# Reading a nanobody interface, mutation by mutation

The starting design is a nanobody (VHH) that lies across a helical face and a strand of its target, a DUF1652 domain-containing protein from the Pseudomonas syringae group. All structures and binding effects described here are predicted by computer, and none has been measured.

Target sequence: MFSKTDIQRVLETAFLPSRCECVVASNETFSVKLLHPQSGDIQLYVMGLSFSEVESSRSIARLVLSLREQRDLMGQMELSMRRLA

Starting nanobody: QVQLVESGGGLVQAGGSLRLSCAASGFTISGYTVGWYRQAPGKEREFVAAINGLLDLIYYADSVKGRFTISRDNAKNTVYLQMNSLKPEDTAVYYCAVIRYIGAYGEDGPLYWGQGTQVTVSS

Structure prediction before any mutation:
Amino acid sequence: MFSKTDIQRVLETAFLPSRCECVVASNETFSVKLLHPQSGDIQLYVMGLSFSEVESSRSIARLVLSLREQRDLMGQMELSMRRLA
Amino acid sequence: QVQLVESGGGLVQAGGSLRLSCAASGFTISGYTVGWYRQAPGKEREFVAAINGLLDLIYYADSVKGRFTISRDNAKNTVYLQMNSLKPEDTAVYYCAVIRYIGAYGEDGPLYWGQGTQVTVSS
Repeated sequence: MFSKTDIQRVLETAFLPSRCECVVASNETFSVKLLHPQSGDIQLYVMGLSFSEVESSRSIARLVLSLREQRDLMGQMELSMRRLA
Repeated sequence: QVQLVESGGGLVQAGGSLRLSCAASGFTISGYTVGWYRQAPGKEREFVAAINGLLDLIYYADSVKGRFTISRDNAKNTVYLQMNSLKPEDTAVYYCAVIRYIGAYGEDGPLYWGQGTQVTVSS
């Protein structure tokens, strides 16, 4: 139902204000990199995501929610580490 | 306070097994990518394995696939590395880390490192 291009377009707009770089890595896999909109620092980078896991609107939405949560948790960890100093 | 404490290192003969543990405090391990790096004398730290419970992802370096197994116990807030069929080349200090990246494993990927545990594999 969804083409690889459609999946990329959806993912690339799903994480604003973070920039999302969604890159096809092989016939079967892709990567997602989320970048801070101002500094360009990497907030999250996941390789080896499978196109077979994003065949539907529901599975794409699940991935987006999981990646947003992961980005937020990594951000929380980074702030926590700075406060320890 | 975020803390990672590695244990389970030691001296083992080639072909043997060890199980490393990484106990975490100050955060819930299952929501993060946590894994293992190692550093042999005179070499840079290299990625070994990682697990992310939120994304259901596990990844291994090619050099350890089929011999090492990463797992977690959420009740103990602990990640494990089961190391089988050990080789002298596996001799290193093994570090637990909270990892920003899956699949791109430079030394600058981890947000936080444990103190390390020594693994020595004799021939």

Numbering runs sequentially along each chain rather than following an antibody scheme. CDR1 rests on the target's helical Leu73, Met74 and Met77, while CDR2 gathers around target Gln70. CDR3 forms backbone hydrogen bonds with target Tyr45 and Met47, in and just past the strand, and also reaches helical Met77 and Met81. Each mutant is compared with the parent sequence, the best design up to that point.

## 1. I99S and Y112F

What happens when these two CDR3 side chains change together? By the model, binding is about as likely as before, so the parent sequence stays. Position 99 only grazes target Met74 as either residue. Phe112 keeps the contact with target Met81 and adds Met77, suggesting that the tyrosine hydroxyl is dispensable.

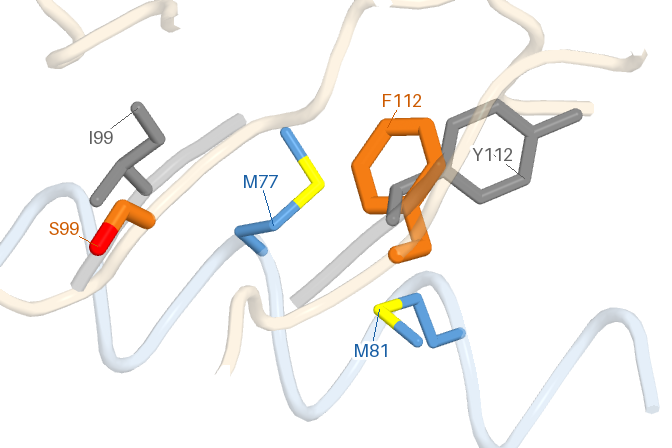
Y112F and I99S are shown with target Met77 and Met81, with old side chains in gray, new ones in orange and target residues in blue. Throughout, dashed lines are the polar contacts of just the one model drawn; the description keeps to bonds found in a majority of the models.

## 2. L57F

Does a ring at CDR2 position 57 make a difference? The predicted chance of binding hardly moves, and the mutation is not kept. Leu57 only brushes target Val46 and Leu49, and Phe57 finds no lasting contact, so this position seems peripheral.

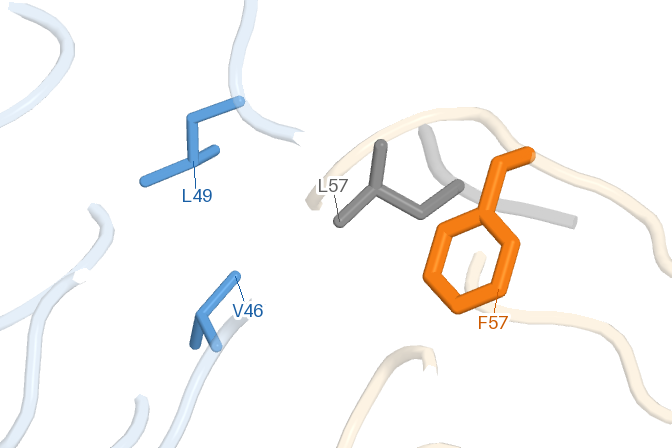
L57F is shown with target Val46 and Leu49.

## 3. Y32R and R100H

How does arginine in CDR1 fare alongside histidine in CDR3? This mutant is less likely to bind, by the model, and is discarded. Tyr32 lies against target Leu73, Met74 and Met77 and hydrogen-bonds to the Leu73 backbone, while Arg100 just reaches Met74. The mutant cannot be placed reliably. A charge may suit that greasy patch poorly, but either mutation could be responsible.

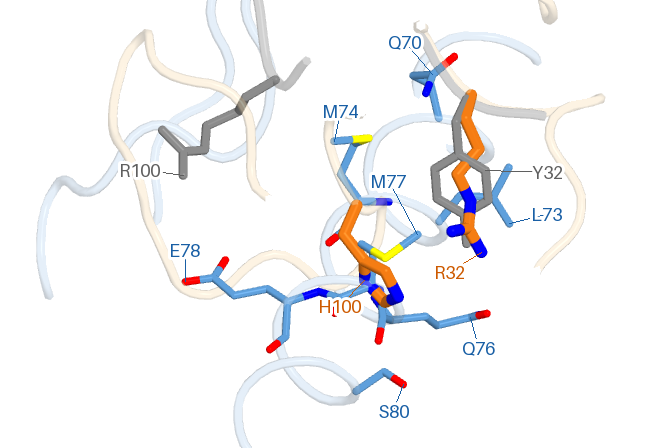
Y32R and R100H, laid onto the parent's pose, are shown with target residues including Leu73, Met74, Met77 and Glu78.

## 4. F27I

What if CDR1 trades this ring for a branched side chain? The model finds binding about equally likely, and the parent sequence stands. Phe27 leans on target Met77. Isoleucine is also hydrophobic, but the mutant's position is too uncertain to say whether it does the same job.

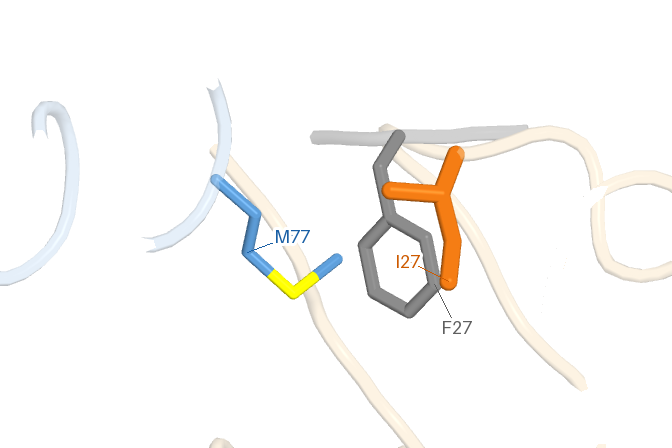
F27I is shown with target Met77.

## 5. Y32L

What does leucine do at CDR1 position 32? It leaves the computed likelihood of binding essentially unchanged and is not adopted. Leu32 still meets target Leu73 and Met74, but gives up Met77 and the hydrogen bond to Leu73. Nonpolar contact therefore seems to matter more here than that bond.

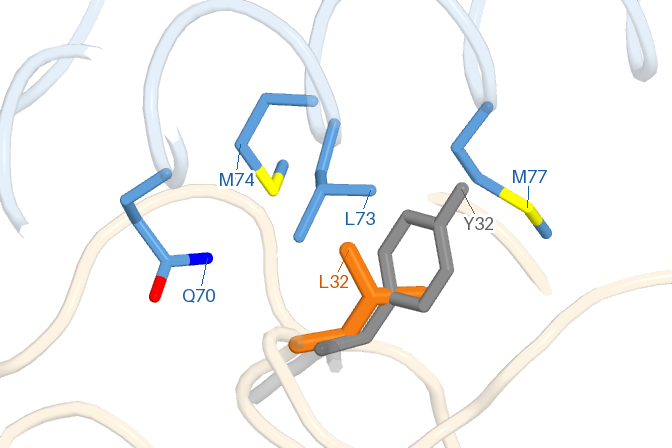
Y32L is shown with target Gln70, Leu73, Met74 and Met77.

## 6. Y112N

How does a small amide perform at the end of CDR3? Binding becomes less likely in the model, so Tyr112 remains. Its ring rests on target Met81, whereas the mutant has no dependable pose. Since phenylalanine was tolerated, the methionine probably favors a broad nonpolar partner.

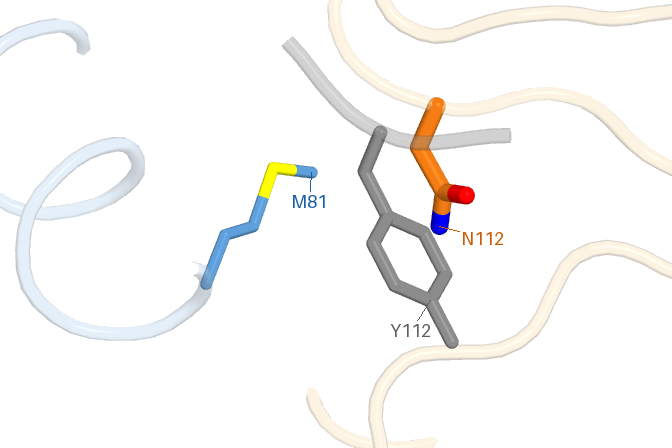
Y112N is shown with target Met81.

## 7. G31R

What follows from replacing this CDR1 glycine with arginine? The mutant is more likely to bind, by the model, and becomes the parent sequence. Gly31 offers only a backbone hydrogen bond to target Gln70. Arg31 forms a salt bridge with target Glu69 and lies along Leu73, plausibly using both its charged tip and its hydrocarbon stem. Elsewhere, nanobody Tyr59 gains contact with target Met47, while nanobody Ile102 loses its backbone bond to that residue.

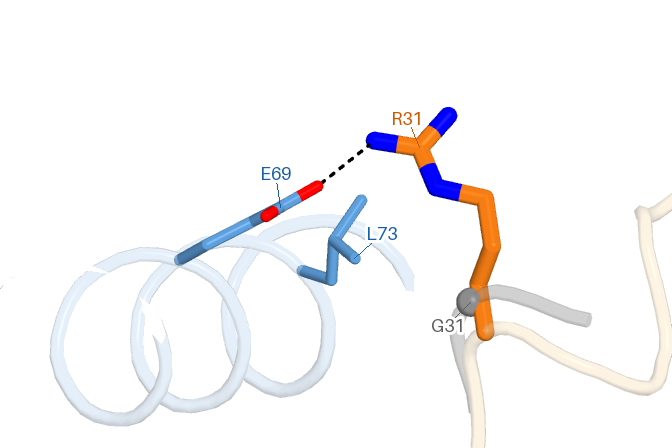
G31R is shown with target Glu69 and Leu73.

## 8. L55W

What is the effect of tryptophan at CDR2 position 55? The model rates this mutant less likely to bind, and Leu55 stays. Leucine touches target Val46, Leu67 and Gln70; tryptophan keeps these and adds Leu49, Leu63 and Ser66. The contacts do not explain the loss, though the large ring may fit awkwardly between strand and helix.

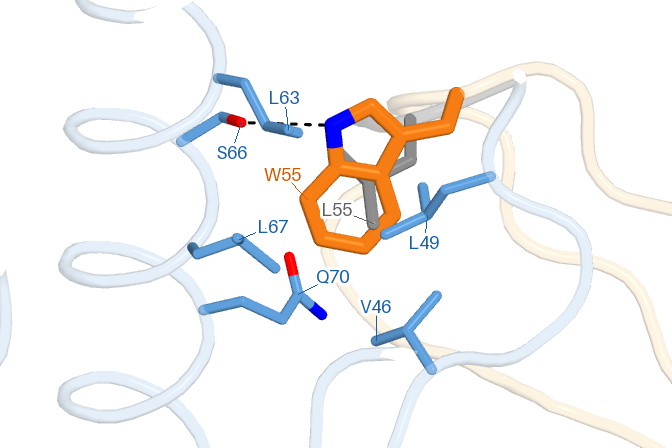
L55W is shown with target Val46, Leu49, Leu63, Ser66, Leu67 and Gln70.

## 9. Y32F and G103S

What comes of removing a hydroxyl in CDR1 and adding one in CDR3? Predicted binding becomes more likely, and both mutations enter the parent sequence. Phe32 covers target Leu73, Met74 and Met77 just as tyrosine does. Gly103 skims target Tyr45 and Met47, while Ser103 holds no consistent contact. Nanobody Arg100 now reaches target Ile42 and Gln43, and nanobody Val98 meets target Met74. The loops may settle better, but neither mutation can be credited alone.

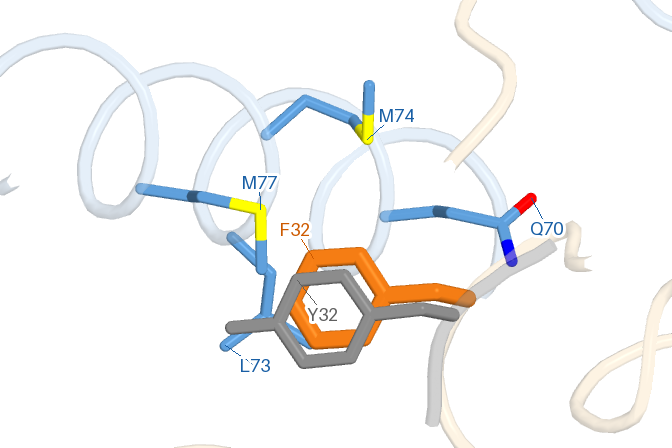
Y32F is shown with target Gln70, Leu73, Met74 and Met77.

## 10. N52D

How does an acid compare with the amide at CDR2 position 52? By the model, the mutant is far less likely to bind, so it is dropped. Asn52 hydrogen-bonds to target Gln70, and with aspartate no reliable pose emerges. Aspartate has nearly the same shape, but its side chain is charged and cannot donate a hydrogen bond, either of which could matter.

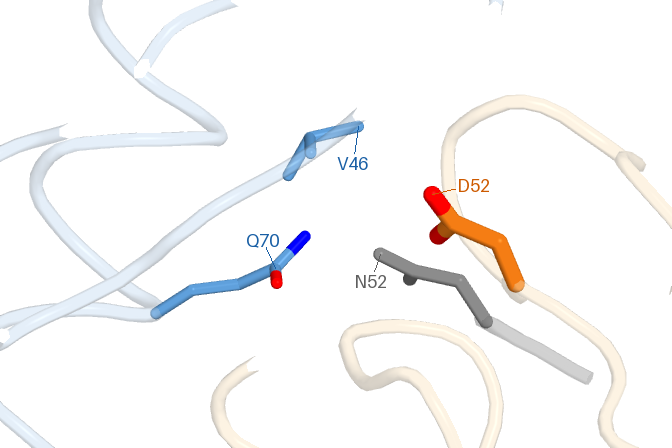
N52D is shown with target Val46 and Gln70.

## 11. N52T

What about neutral threonine at the same position? Binding is again much less likely in the model, and Asn52 is retained. This mutant also lacks a trustworthy pose, so charge cannot account for both results. The bond to target Gln70 probably depends on the reach and geometry of asparagine's amide.

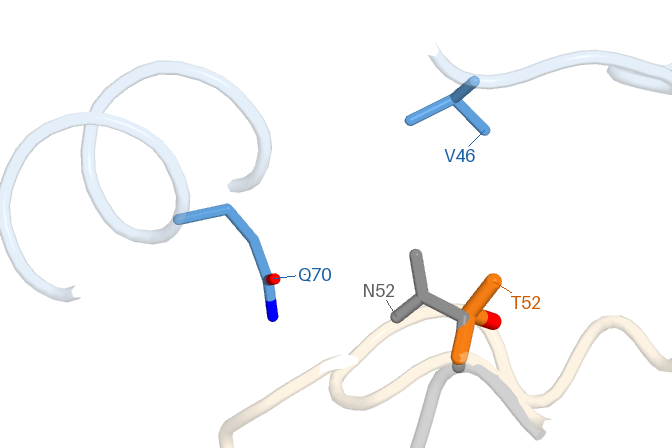
N52T is shown with target Val46 and Gln70.

## 12. R100F

How does phenylalanine fare at CDR3 position 100? The computed chance of binding falls sharply, leaving the parent sequence in place. In this parent, Arg100 touches target Ile42, Gln43 and Met74, bonds backbone to backbone with Tyr45, and forms a salt bridge with Glu78. The mutant's placement is unresolved, but a rigid, uncharged ring seems ill suited to spanning strand and helix in this way.

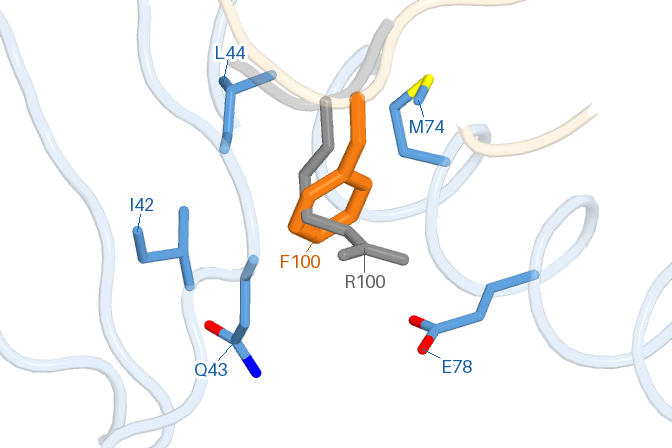
R100F is shown with target Ile42, Gln43, Leu44, Met74 and Glu78.

## 13. L54M

What changes when this CDR2 leucine becomes methionine? The model judges the mutant more likely to bind, making it the new parent sequence. Both side chains lie against target Ser66, Glu69 and Gln70, so the contacts alone give no reason. Flexible, unbranched methionine may follow the helix surface more comfortably.

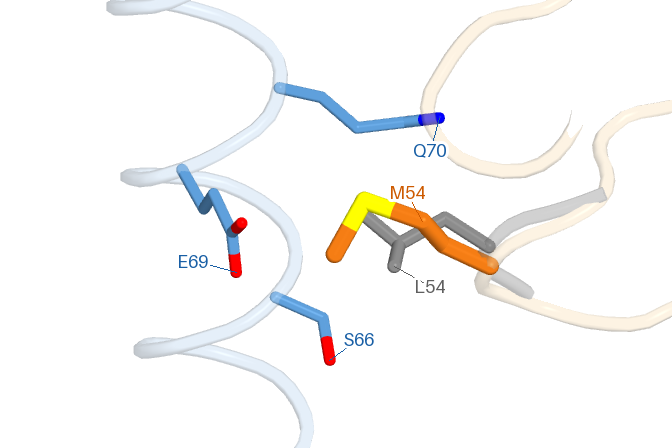
L54M is shown with target Ser66, Glu69 and Gln70.

## 14. R100I and Y101F

What if these CDR3 neighbors both become more hydrophobic? The pair is predicted to be far less likely to bind and is set aside. Ile100 keeps target Ile42, Met74 and the backbone bond to Tyr45, but loses Gln43. Phe101 meets target Ile42 and Tyr45 as tyrosine does. Losing arginine's length and charge is a plausible cause, though the mutations are not separated.

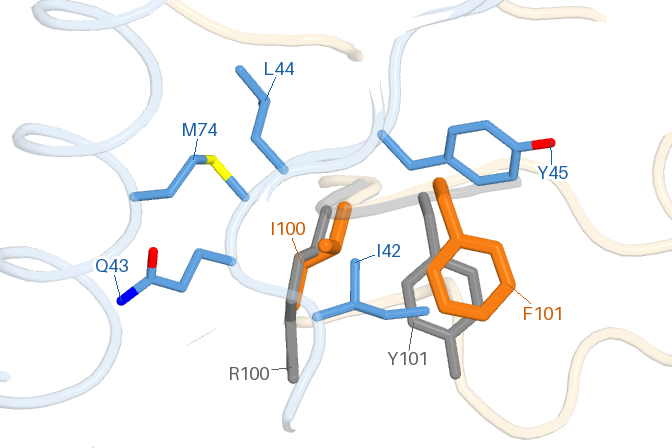
R100I and Y101F are shown with target Ile42, Gln43, Leu44, Tyr45 and Met74.

## 15. F32M

How does methionine compare with the ring at CDR1 position 32? It makes binding less likely, by the model, so Phe32 stays. Both touch target Leu73, Met74 and Met77, leaving the difference unexplained by contacts. A flat ring may cover the patch better, although leucine's match with tyrosine shows that aromaticity is not the whole story.

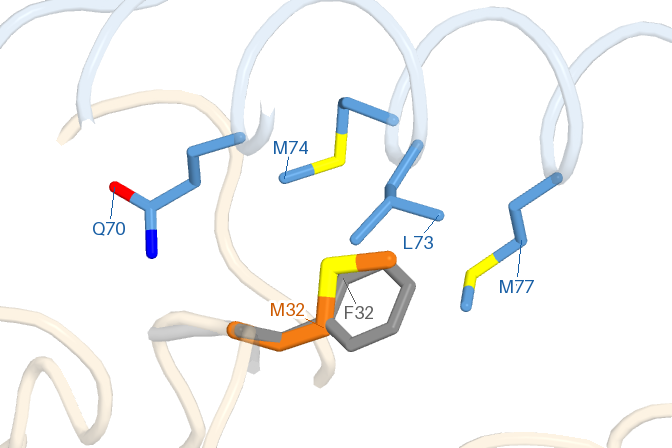
F32M is shown with target Gln70, Leu73, Met74 and Met77.

## 16. R100L and Y101F

What happens when leucine accompanies Phe101 in CDR3? The model finds this mutant less likely to bind than the parent sequence, which is kept. Leu100 preserves contact with target Ile42, Gln43 and Met74 but loses the backbone bond to Tyr45, while Phe101 keeps tyrosine's partners. The drop is smaller than with isoleucine, which retained that bond, so the bond alone cannot explain this position's preferences.

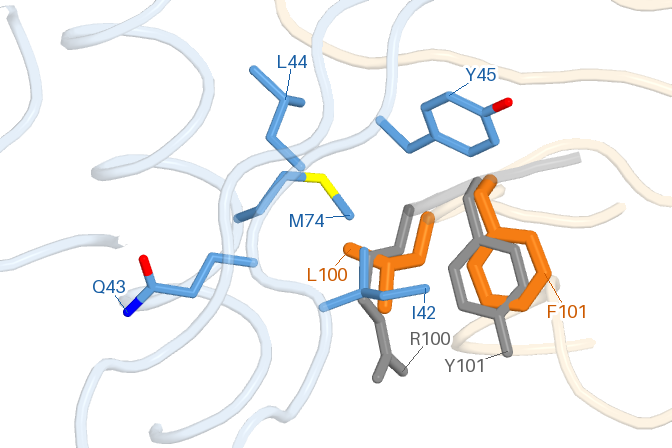
R100L and Y101F are shown with target Ile42, Gln43, Leu44, Tyr45 and Met74.

## 17. R100I and Y112N

How do these two CDR3 mutations behave together? Modelled binding is much less likely, and neither is carried forward. Ile100 again loses target Gln43, while Asn112 still touches target Met81, though with a smaller, polar side chain. Both may contribute, since Y112N was unfavorable alone and R100I in another pairing.

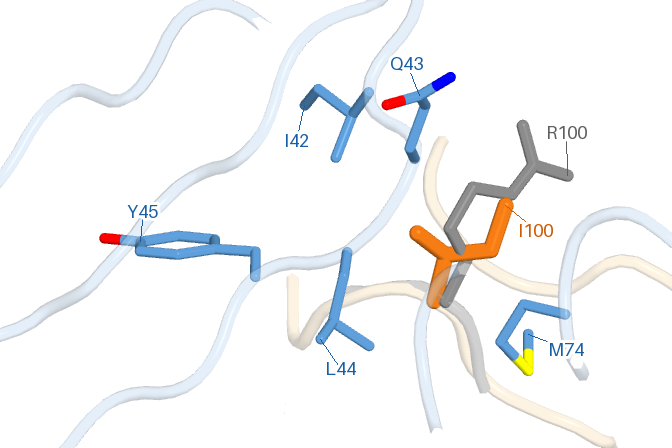
R100I is shown with target Ile42, Gln43, Leu44, Tyr45 and Met74.

## 18. F32Y and Y101E

What results from restoring tyrosine in CDR1 while putting glutamate in CDR3? The mutant is far less likely to bind, according to the model, and is rejected. Tyr32 keeps phenylalanine's contacts, whereas Glu101 holds target Tyr45 but loses Ile42. Replacing a ring with a charge beside these hydrophobic residues is the likelier cause, although the reversal at position 32 may add to it.

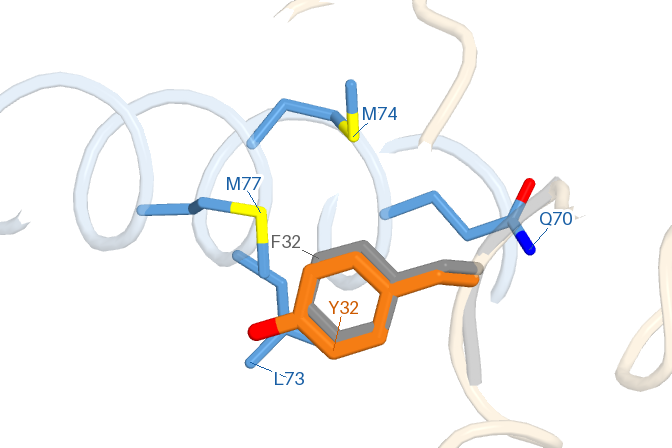
F32Y is shown with target Gln70, Leu73, Met74 and Met77.

## 19. Y59M

What does methionine do at CDR2 position 59? The predicted likelihood of binding drops steeply, so Tyr59 stays. Tyrosine rests against target Met47 and hydrogen-bonds to its backbone, while Met59 scarcely reaches it. Ring and hydroxyl probably work together to hold this target loop.

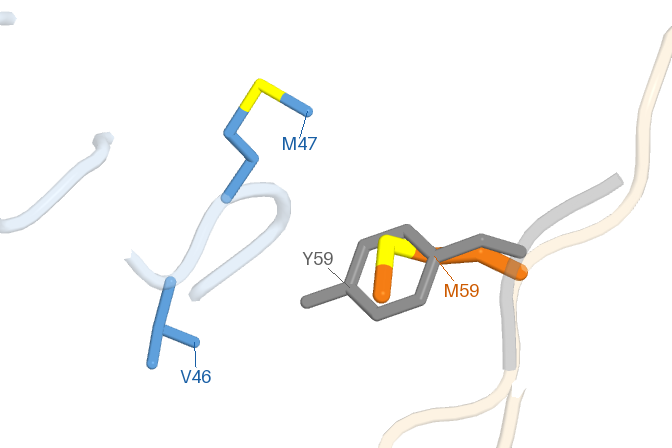
Y59M is shown with target Val46 and Met47.

## The resulting design

The best design is mutant 13, which carries G31R, Y32F, L54M and G103S. By the model, it is far more likely to bind than the starting nanobody, though its predicted interface is only moderately confident.

Final nanobody: QVQLVESGGGLVQAGGSLRLSCAASGFTISRFTVGWYRQAPGKEREFVAAINGMLDLIYYADSVKGRFTISRDNAKNTVYLQMNSLKPEDTAVYYCAVIRYISAYGEDGPLYWGQGTQVTVSS

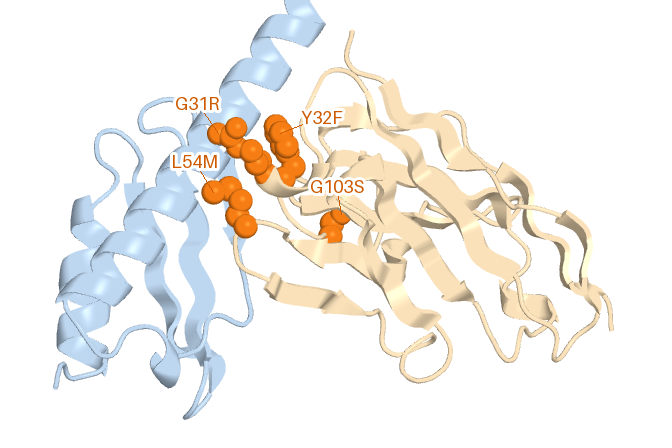
The whole final complex is shown with the target in pale blue, the nanobody in pale orange and side chains that differ from the start as orange spheres.

## What this target wants

The predictions favor nonpolar cover for the target's helical Leu73, Met74, Met77 and Met81, supplied by nanobody Phe27, Phe32, Val98, Leu111 and a ring at position 112. Around target Glu69 and Gln70, they favor arginine at nanobody position 31 for a salt bridge, asparagine at 52 for a hydrogen bond, and methionine over leucine at 54.

Along the target's strand and flanking loops, the model prefers nanobody Arg100 reaching across to Met74, Tyr101 against Ile42 and Tyr45, Leu55 on Val46, and Tyr59 bonded to the Met47 backbone.

The predictions argue against replacing nanobody Asn52, Tyr59 or Arg100, enlarging Leu55 to tryptophan, or putting asparagine at 112. Charges at 32 or 101 also look unfavorable, though each was tried only alongside another mutation. Touching more of the target does not by itself make predicted binding more likely.